# Editing a minibinder against an HNH endonuclease

A histidine sits on one strand of our target, an HNH endonuclease from Bacillota, and side chains from two helices of a 72-residue minibinder gather around it.

Target sequence, possibly one domain of the protein: MKPHTTKRNKNFYITDGDITYLMLKNHRFAIVNTADVELIKAYTWCIEGTGYVMSRTMGNAVKLHRIIMSANKDEFVDHIDGDPLNNVRNNLRICRKQQNEFNQKIRCDNTSGYKGVSLIKKTGKYRAYINKDGKRIELGVYPNAELAAKVYNQKARELFGEYARINSIGRD

Starting binder: MSLFEKILEEIEKNKEKFSSKIDFLRYVRKFFDVFDSDDELSEEEKWALFKALIKFAVKLFLTGHGFIVEEN

Backbone model:
């Protein structure tokens, strides 16, 4: 067997409109929004034993869906269709455990693809909100998810400064 | 005809059965299992075959301008 003396394993990206196929060295592929490619292409991705897309490029193990959703340590990211290779934002939601003396509750955002943004199904508009000290602060209602996500990002920076975990919105 | 060519022919024959680009690519990927189990192929050869197989499938089903292909 030849020694490992040359280039590292790489991912292969095929972009078709709003969807990008991320080809993995394990000979499978993941699906992401094209807008997220700039965020994730700094990493080399593979599939771990549990089926999640993962990278150690930055030293520690990170998971693709968590990077896309900017999850903090108290949050986990759920694949709505159950397919860990389907990482388009419409298939991802932030979930949190809420626990009391007698039972455990899981609370998930309505699907919007952005932290702190939920779809109002009746109107098709998006509500922005932020949680601080166990309280939900309403930030308004907006015509699209990206605008609501920008409002969330601004408020998060105001409240948490350099420690704010904000949405990646697919801009340079 | 080579095994690879037979696989490409089978893929092309069945492409009309899929309405989803994602489902078609998943279907195509399953053919790679034949090569992945082959002791006579190096990892480099397997990777090259995988890329060729997926590029073929993309050309069959993904019809838009501006395919962007990049590594890492």
């Amino acid at each position: 067997m030849k020694p490992h003396t040359t280039k590292r394993n790489k991912n292969f990206y095929i972009t078709d409109g709003d969807i990008t196929y991320l080809m993995l060295k394990n000979h499978r592929f993941a699906i992401v929004n094209t807008a997220d490619v700039e965020l994730i292409k700094a990493y080399t991705w593979c599939i771990e034993g549990t089926g999640y897309v993962m990278s150690r490029t930055m030293g520690n193990a990170v998971k693709l869906h968590r990077i896309i959703m900017s999850a903090n340590k108290d949050e986990f990211v759920d694949h709505i269709d159950g397919d860990p290779l389907n990482n388009v934002r419409n298939n991802l939601r932030i979930c949190r455990k809420q626990q009391n003396e007698f039972n455990q509750k899981i609370r998930c955002d309505n699907t919007s693809g952005y932290k702190g943004v939920s779809l109002i199904k009746k109107t098709g508009k998006y509500r922005a909100y932020i949680n601080k000290d166990g309280k939900r602060i309403e930030l308004g209602v907006y015509p699209n998810a990206e605008l609501a996500a920008k409002v969330y990002n601004q408020k998060a920076r105001e409240l948490f400064g350099e420690y704010a975990r904000i949405n990646s919105i697919g801009r340079d | 005809m080579s095994l690879f060519e037979k696989i490409l022919e089978e893929i092309e024959k069945n492409k009309e059965k899929f309405s989803s680009k994602i489902d078609f690519l998943r279907y195509v990927r399953k053919f790679f299992d034949v090569f992945d189990s082959d002791d006579e192929l190096s990892e480099e050869e397997k990777w090259a075959l995988f890329k060729a197989l997926i590029k073929f499938a993309v050309k069959l089903f993904l019809t838009g301008h501006g395919f962007i292909v990049e590594e890492n």

Every structure and outcome here is computed, and none is measured. Each mutant is built on and compared with the template, meaning the best design so far, and all edits are to the binder.

## F32R and N72H

Problem: True or false: F32R with N72H is predicted to favor binding.

Solution: False; it is predicted to disfavor binding. In the template, Phe32 on helix 2 rests against target His27, while loop residue Asn72 only grazes the target. The mutant has no reliable pose, so we cannot tell which edit is responsible.

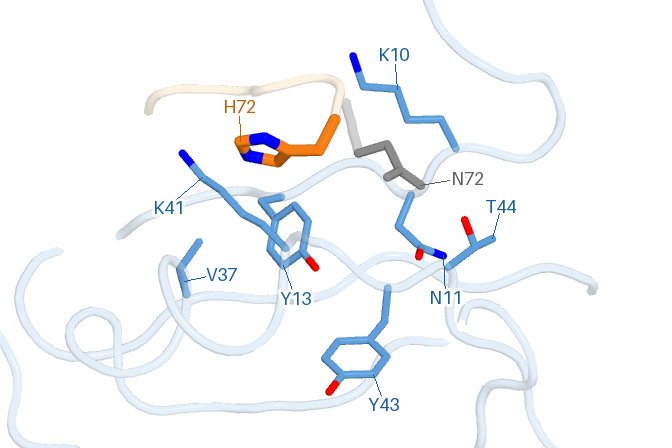
N72H near target Lys10, Asn11, Tyr13 and Tyr43, with the old side chain gray, the new one orange and target residues blue. Here and below, any dashes link polar atoms that lie close in one sampled model; some don't hold up in repeat predictions, and the text doesn't count them.

## L25V and D36F

Problem: Does L25V with D36F sacrifice predicted binding strength?

Solution: No, predicted strength is roughly preserved, and the template stays. On binder helix 2, Val25 meets target Tyr21 and Phe29 as leucine does, so a smaller aliphatic group seems tolerable. Binder position 36 goes from brushing target His27 to having no consistent partner.

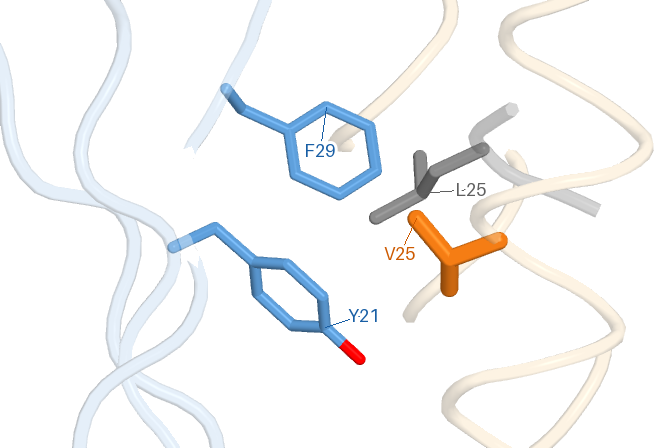
L25V beside target Tyr21 and Phe29.

## L25M and V69I

Problem: Up, down, or flat: predicted binding after L25M and V69I?

Solution: Up, by a large computed margin, and this mutant becomes the template. Binder Met25 still lies against target Tyr21 and Phe29, while loop position 69 lets go of target Phe12. Binder Lys21 gains a hydrogen bond to the backbone of target Asp16 and contact with Ile19, and binder Ile22 reaches target Val88, though some contacts elsewhere lapse. Flexible methionine may let helix 2 settle differently, but the two edits share the credit.

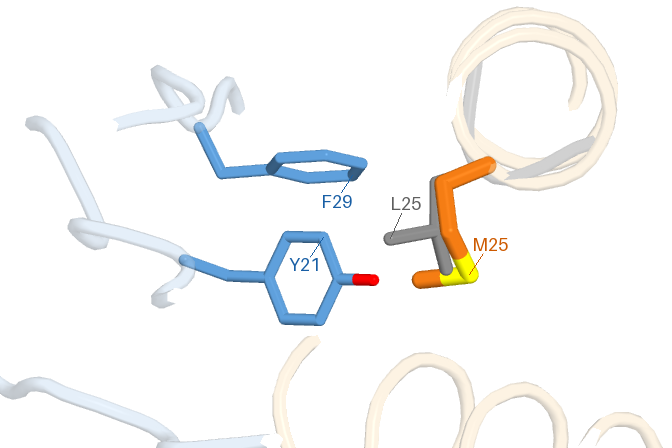
L25M beside target Tyr21 and Phe29, with the old binder laid onto the new pose.

## R29L and K55H

Problem: R29L with K55H would impair modelled recognition of the target. True?

Solution: True; modelled recognition suffers greatly. The template's Arg29, on helix 2, touches target Phe29 and Leu85 and forms a salt bridge with Asp83. Leucine meets target Arg28 and Phe29 but offers no polar group, which may be the cost. Binder position 55, on helix 3, stays marginal. The pose shifts, and the contacts just gained by binder Lys21 and Ile22 disappear.

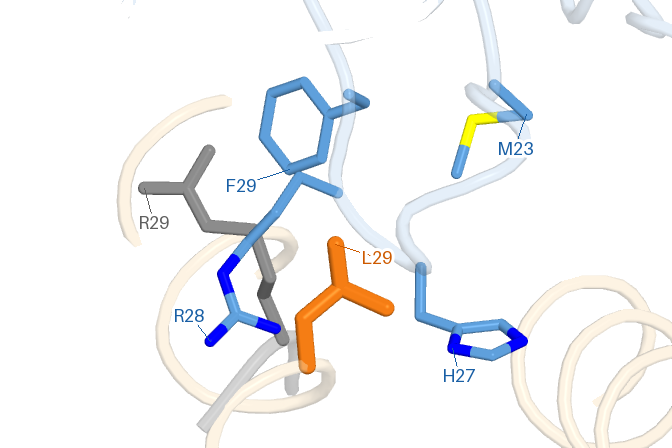
R29L near target His27, Arg28 and Phe29, with the old binder laid onto the new pose.

## I22H and R29W

Problem: True or false: I22H with R29W is expected to favor binding.

Solution: False; expected binding is far worse, with no dependable placement. The template's Ile22, on helix 2, sits among target Ile19, Ile31 and Val88, a greasy patch that probably suits polar histidine poorly. Tryptophan also removes the charge that pairs with target Asp83.

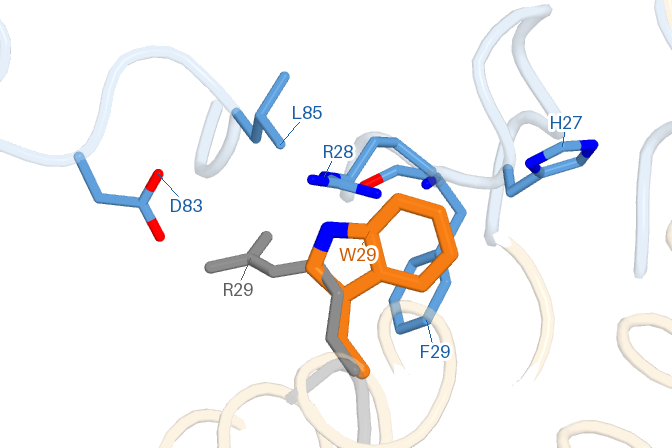
R29W near target Phe29, Asp83 and Leu85, with the mutant laid onto the template's pose.

## M25K and R26K

Problem: Do M25K and R26K sacrifice computed binding strength?

Solution: Yes, much computed strength is sacrificed, and the pose becomes uncertain. M25K puts a charge where methionine covers the rings of target Tyr21 and Phe29. Next along helix 2, binder Arg26 bridges target Asp81 and Asp83; lysine keeps the charge but loses the branched, hydrogen-bonding tip. Either change could matter.

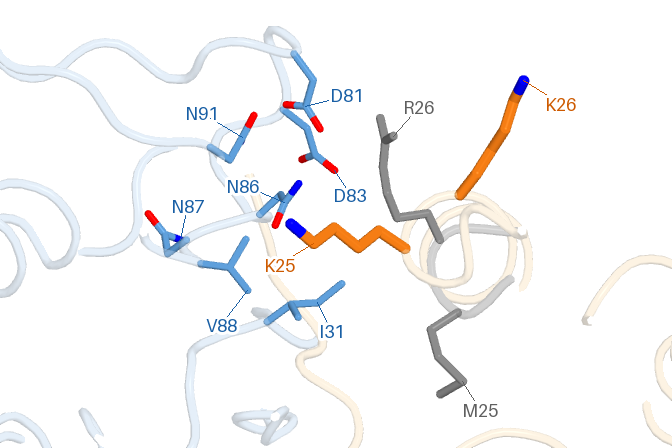
R26K and M25K near target Ile31, Asp81 and Asp83, with the mutant laid onto the template's pose.

## R29Q and F50L

Problem: Up, down, or flat: modelled binding after R29Q and F50L?

Solution: Up in the model, and both edits enter the template. Binder Gln29 gives up the salt bridge to target Asp83, but lies against target Arg28 and Phe29 and hydrogen-bonds to the latter's backbone. An amide is a natural partner for exposed strand backbone, which may explain the gain. On helix 3, binder Leu50 keeps target His27 but loses Met23.

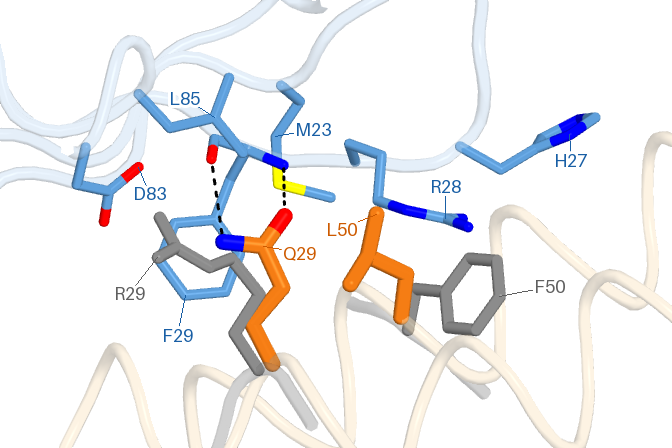
R29Q and F50L with target Met23, His27, Arg28, Phe29 and Asp83.

## E43K and V58L

Problem: E43K with V58L would impair predicted recognition. True?

Solution: True; the predicted impairment is large. Both edits lie on helix 3. Binder Glu43 hydrogen-bonds to target His27, whereas lysine leans on that residue and makes a backbone hydrogen bond. Binder Leu58 keeps valine's target partners, Asp16 and Tyr21. The pose moves and binder Lys21 stops nestling against target Asp16, perhaps because of the reversed charge or the extra bulk.

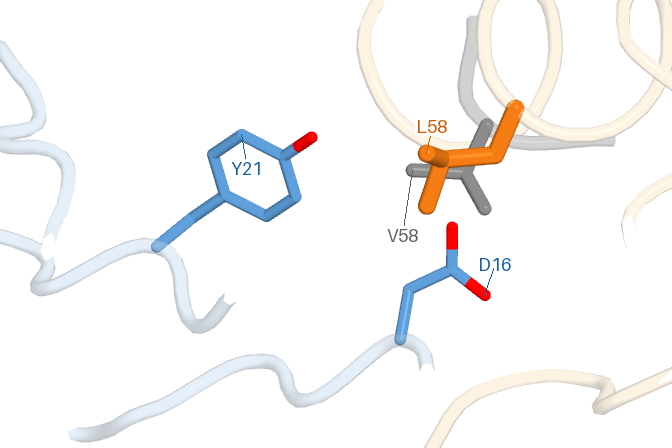
V58L beside target Asp16 and Tyr21.

## M25A and D33E

Problem: True or false: M25A with D33E is predicted to favor binding.

Solution: False; it is predicted to disfavor binding strongly, and no trustworthy pose emerges. Alanine is probably too short to cover target Tyr21 and Phe29. The template's Asp33, on helix 2, forms a salt bridge with target Arg28, which a longer acid might fit less well.

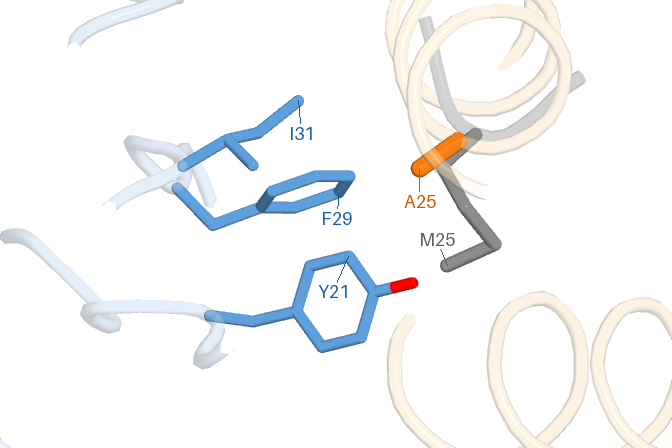
M25A near target Tyr21, Phe29 and Ile31.

## D33S and K46H

Problem: Does D33S with K46H sacrifice expected binding strength?

Solution: Yes, expected strength falls steeply. Serine lacks the charge that pairs with target Arg28, and histidine replaces the flexible helix 3 lysine lying along target His27. Both are plausible causes, but the mutant cannot be placed reliably enough to judge.

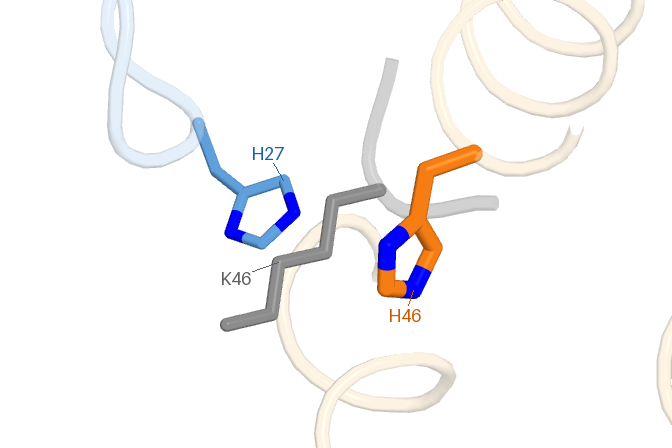
K46H beside target His27.

## R26Q and Q29N

Problem: Up, down, or flat: computed binding after R26Q and Q29N?

Solution: Computed binding goes up, and we carry both edits forward. Binder Gln26 replaces the salt bridges to target Asp81 and Asp83 with hydrogen bonds and also touches Asn86. Binder Asn29 leaves target Arg28 but keeps its packing and backbone hydrogen bond with target Phe29. Binder Lys51 gains target Met23, while binder Trp47 loses target His27. Fit may count for more here than opposite charges do.

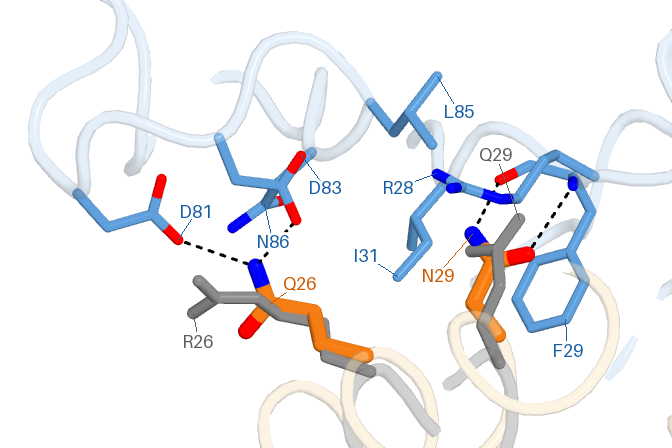
R26Q and Q29N with target Phe29, Asp81, Asp83 and Asn86.

## E43R and L50F

Problem: E43R with L50F would impair modelled recognition. True?

Solution: Not true; modelled recognition stays about steady, and we keep the template. Binder Phe50 adds target Arg28 and Phe29 to leucine's partners, Met23 and His27. However, binder position 43 loses its hydrogen bond to target His27, and binder Ile22 leaves target Ile31. Gains and losses may cancel.

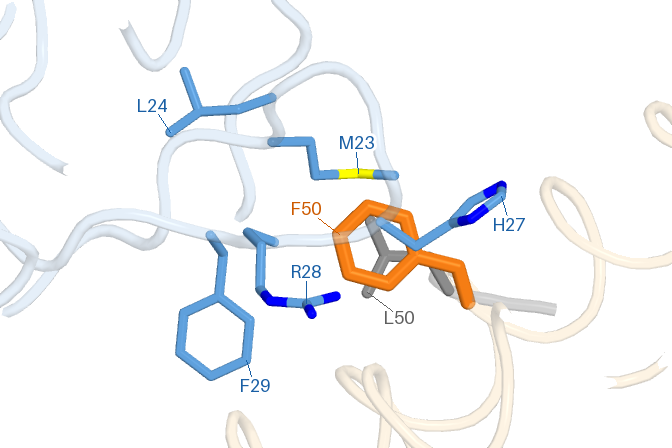
L50F among target Met23, His27, Arg28 and Phe29.

## M25F and Q26R

Problem: True or false: M25F with Q26R is expected to favor binding.

Solution: False; expected binding is much poorer. Yet binder Phe25 still meets target Tyr21 and Phe29, and binder Arg26 restores the salt bridges to target Asp81 and Asp83. The contacts do not explain this drop.

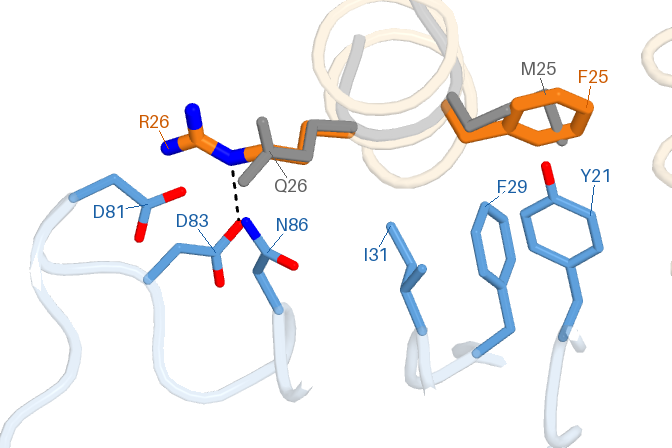
Q26R and M25F with target Tyr21, Phe29, Asp81 and Asp83.

## N29H and K46P

Problem: Do N29H and K46P sacrifice predicted binding strength?

Solution: Yes, the predicted loss is large, and no convincing pose remains. Histidine may not reproduce asparagine's hydrogen bond to the backbone of target Phe29. Proline removes the lysine beside target His27 and, lacking a backbone NH, could distort binder helix 3.

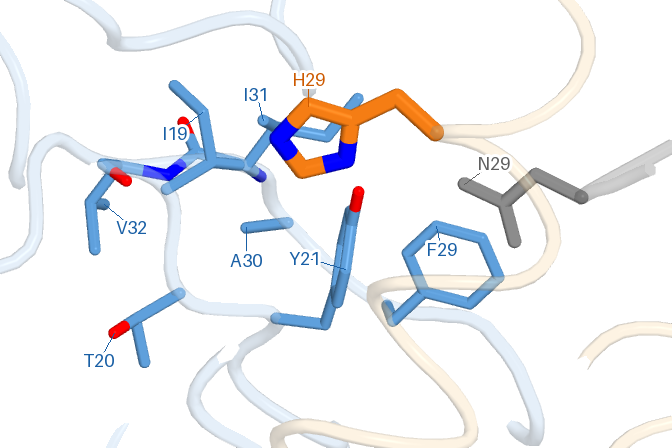
N29H near target Tyr21, Phe29 and Ile31, with the mutant laid onto the template's pose.

## M25W and N29F

Problem: Up, down, or flat: modelled binding after M25W and N29F?

Solution: Far down in the model, with the placement in doubt. In the template, both positions touch target Phe29 from adjacent turns of helix 2. Two large rings probably crowd that space, and phenylalanine's side chain cannot supply the hydrogen bond.

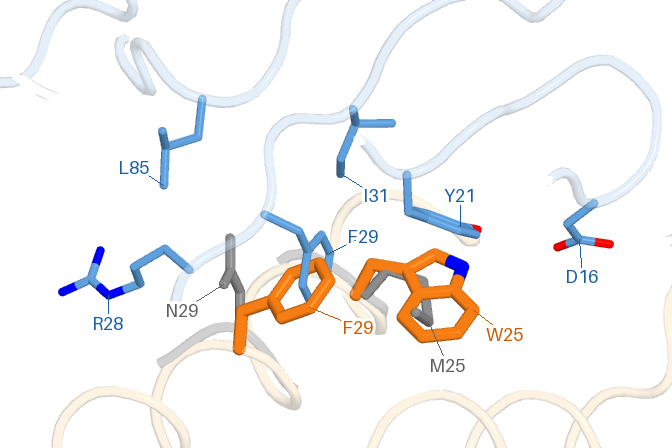
N29F and M25W near target Tyr21, Arg28 and Phe29, with the mutant laid onto the template's pose.

## K21N and N29Q

Problem: K21N with N29Q would impair predicted recognition. True?

Solution: True; predicted recognition falls sharply. The template's Lys21, on helix 2, forms a salt bridge with target Asp16, which the shorter, neutral asparagine hardly reaches. Binder Gln29 keeps the hydrogen bond to the backbone of target Phe29 and serves in an earlier template, so suspicion falls on K21N, though it is not tested alone.

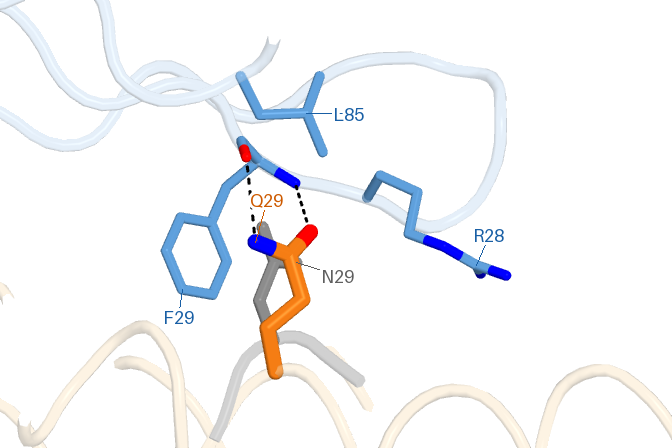
N29Q beside target Arg28, Phe29 and Leu85.

## What does this target want?

The best design is the mutant made with R26Q and Q29N. It differs from the start by L25M, R26Q, R29N, F50L and V69I, is predicted to bind far better, and has a confidently modelled interface.

Final binder: MSLFEKILEEIEKNKEKFSSKIDFMQYVNKFFDVFDSDDELSEEEKWALLKALIKFAVKLFLTGHGFIIEEN

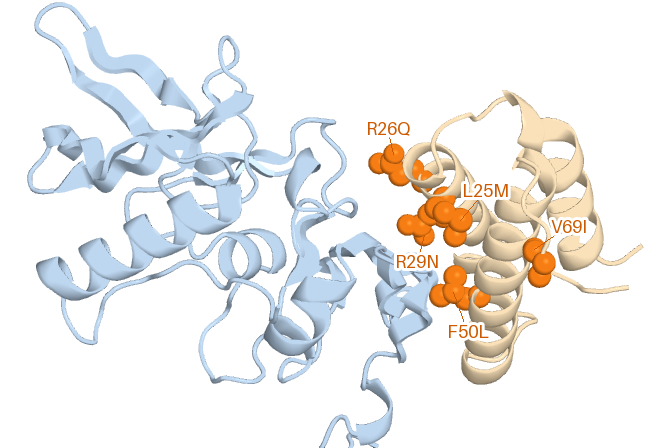
The whole final complex, with the target pale blue, the binder pale orange and side chains that differ from the start as orange spheres.

On binder helix 2, the predictions favor a long positive side chain at 21 for target Asp16, an aliphatic one at 22 for target Ile19 and Ile31, and a medium, flexible hydrophobe at 25, with methionine faring best against target Tyr21 and Phe29. They favor neutral amides at 26 and 29, reaching target Asp81 and Asp83 and the backbone of target Phe29, and they retain aspartate at 33 for target Arg28.

Target His27 ends up surrounded by binder Phe32, Lys46 and Leu50, with hydrogen bonds from binder Asp36 and Glu43. Along helix 3, hydrophobic Trp47, Ile54 and Val58 cover the target's strands around Tyr21 and Met23.

The predictions disfavor mutants with a tiny, charged or aromatic residue at binder position 25, leucine or a ring at 29, or replacements at 21, 22, 32, 33 or 46, as well as E43K with V58L. Because every mutant carries two edits, these preferences for single positions remain inferences.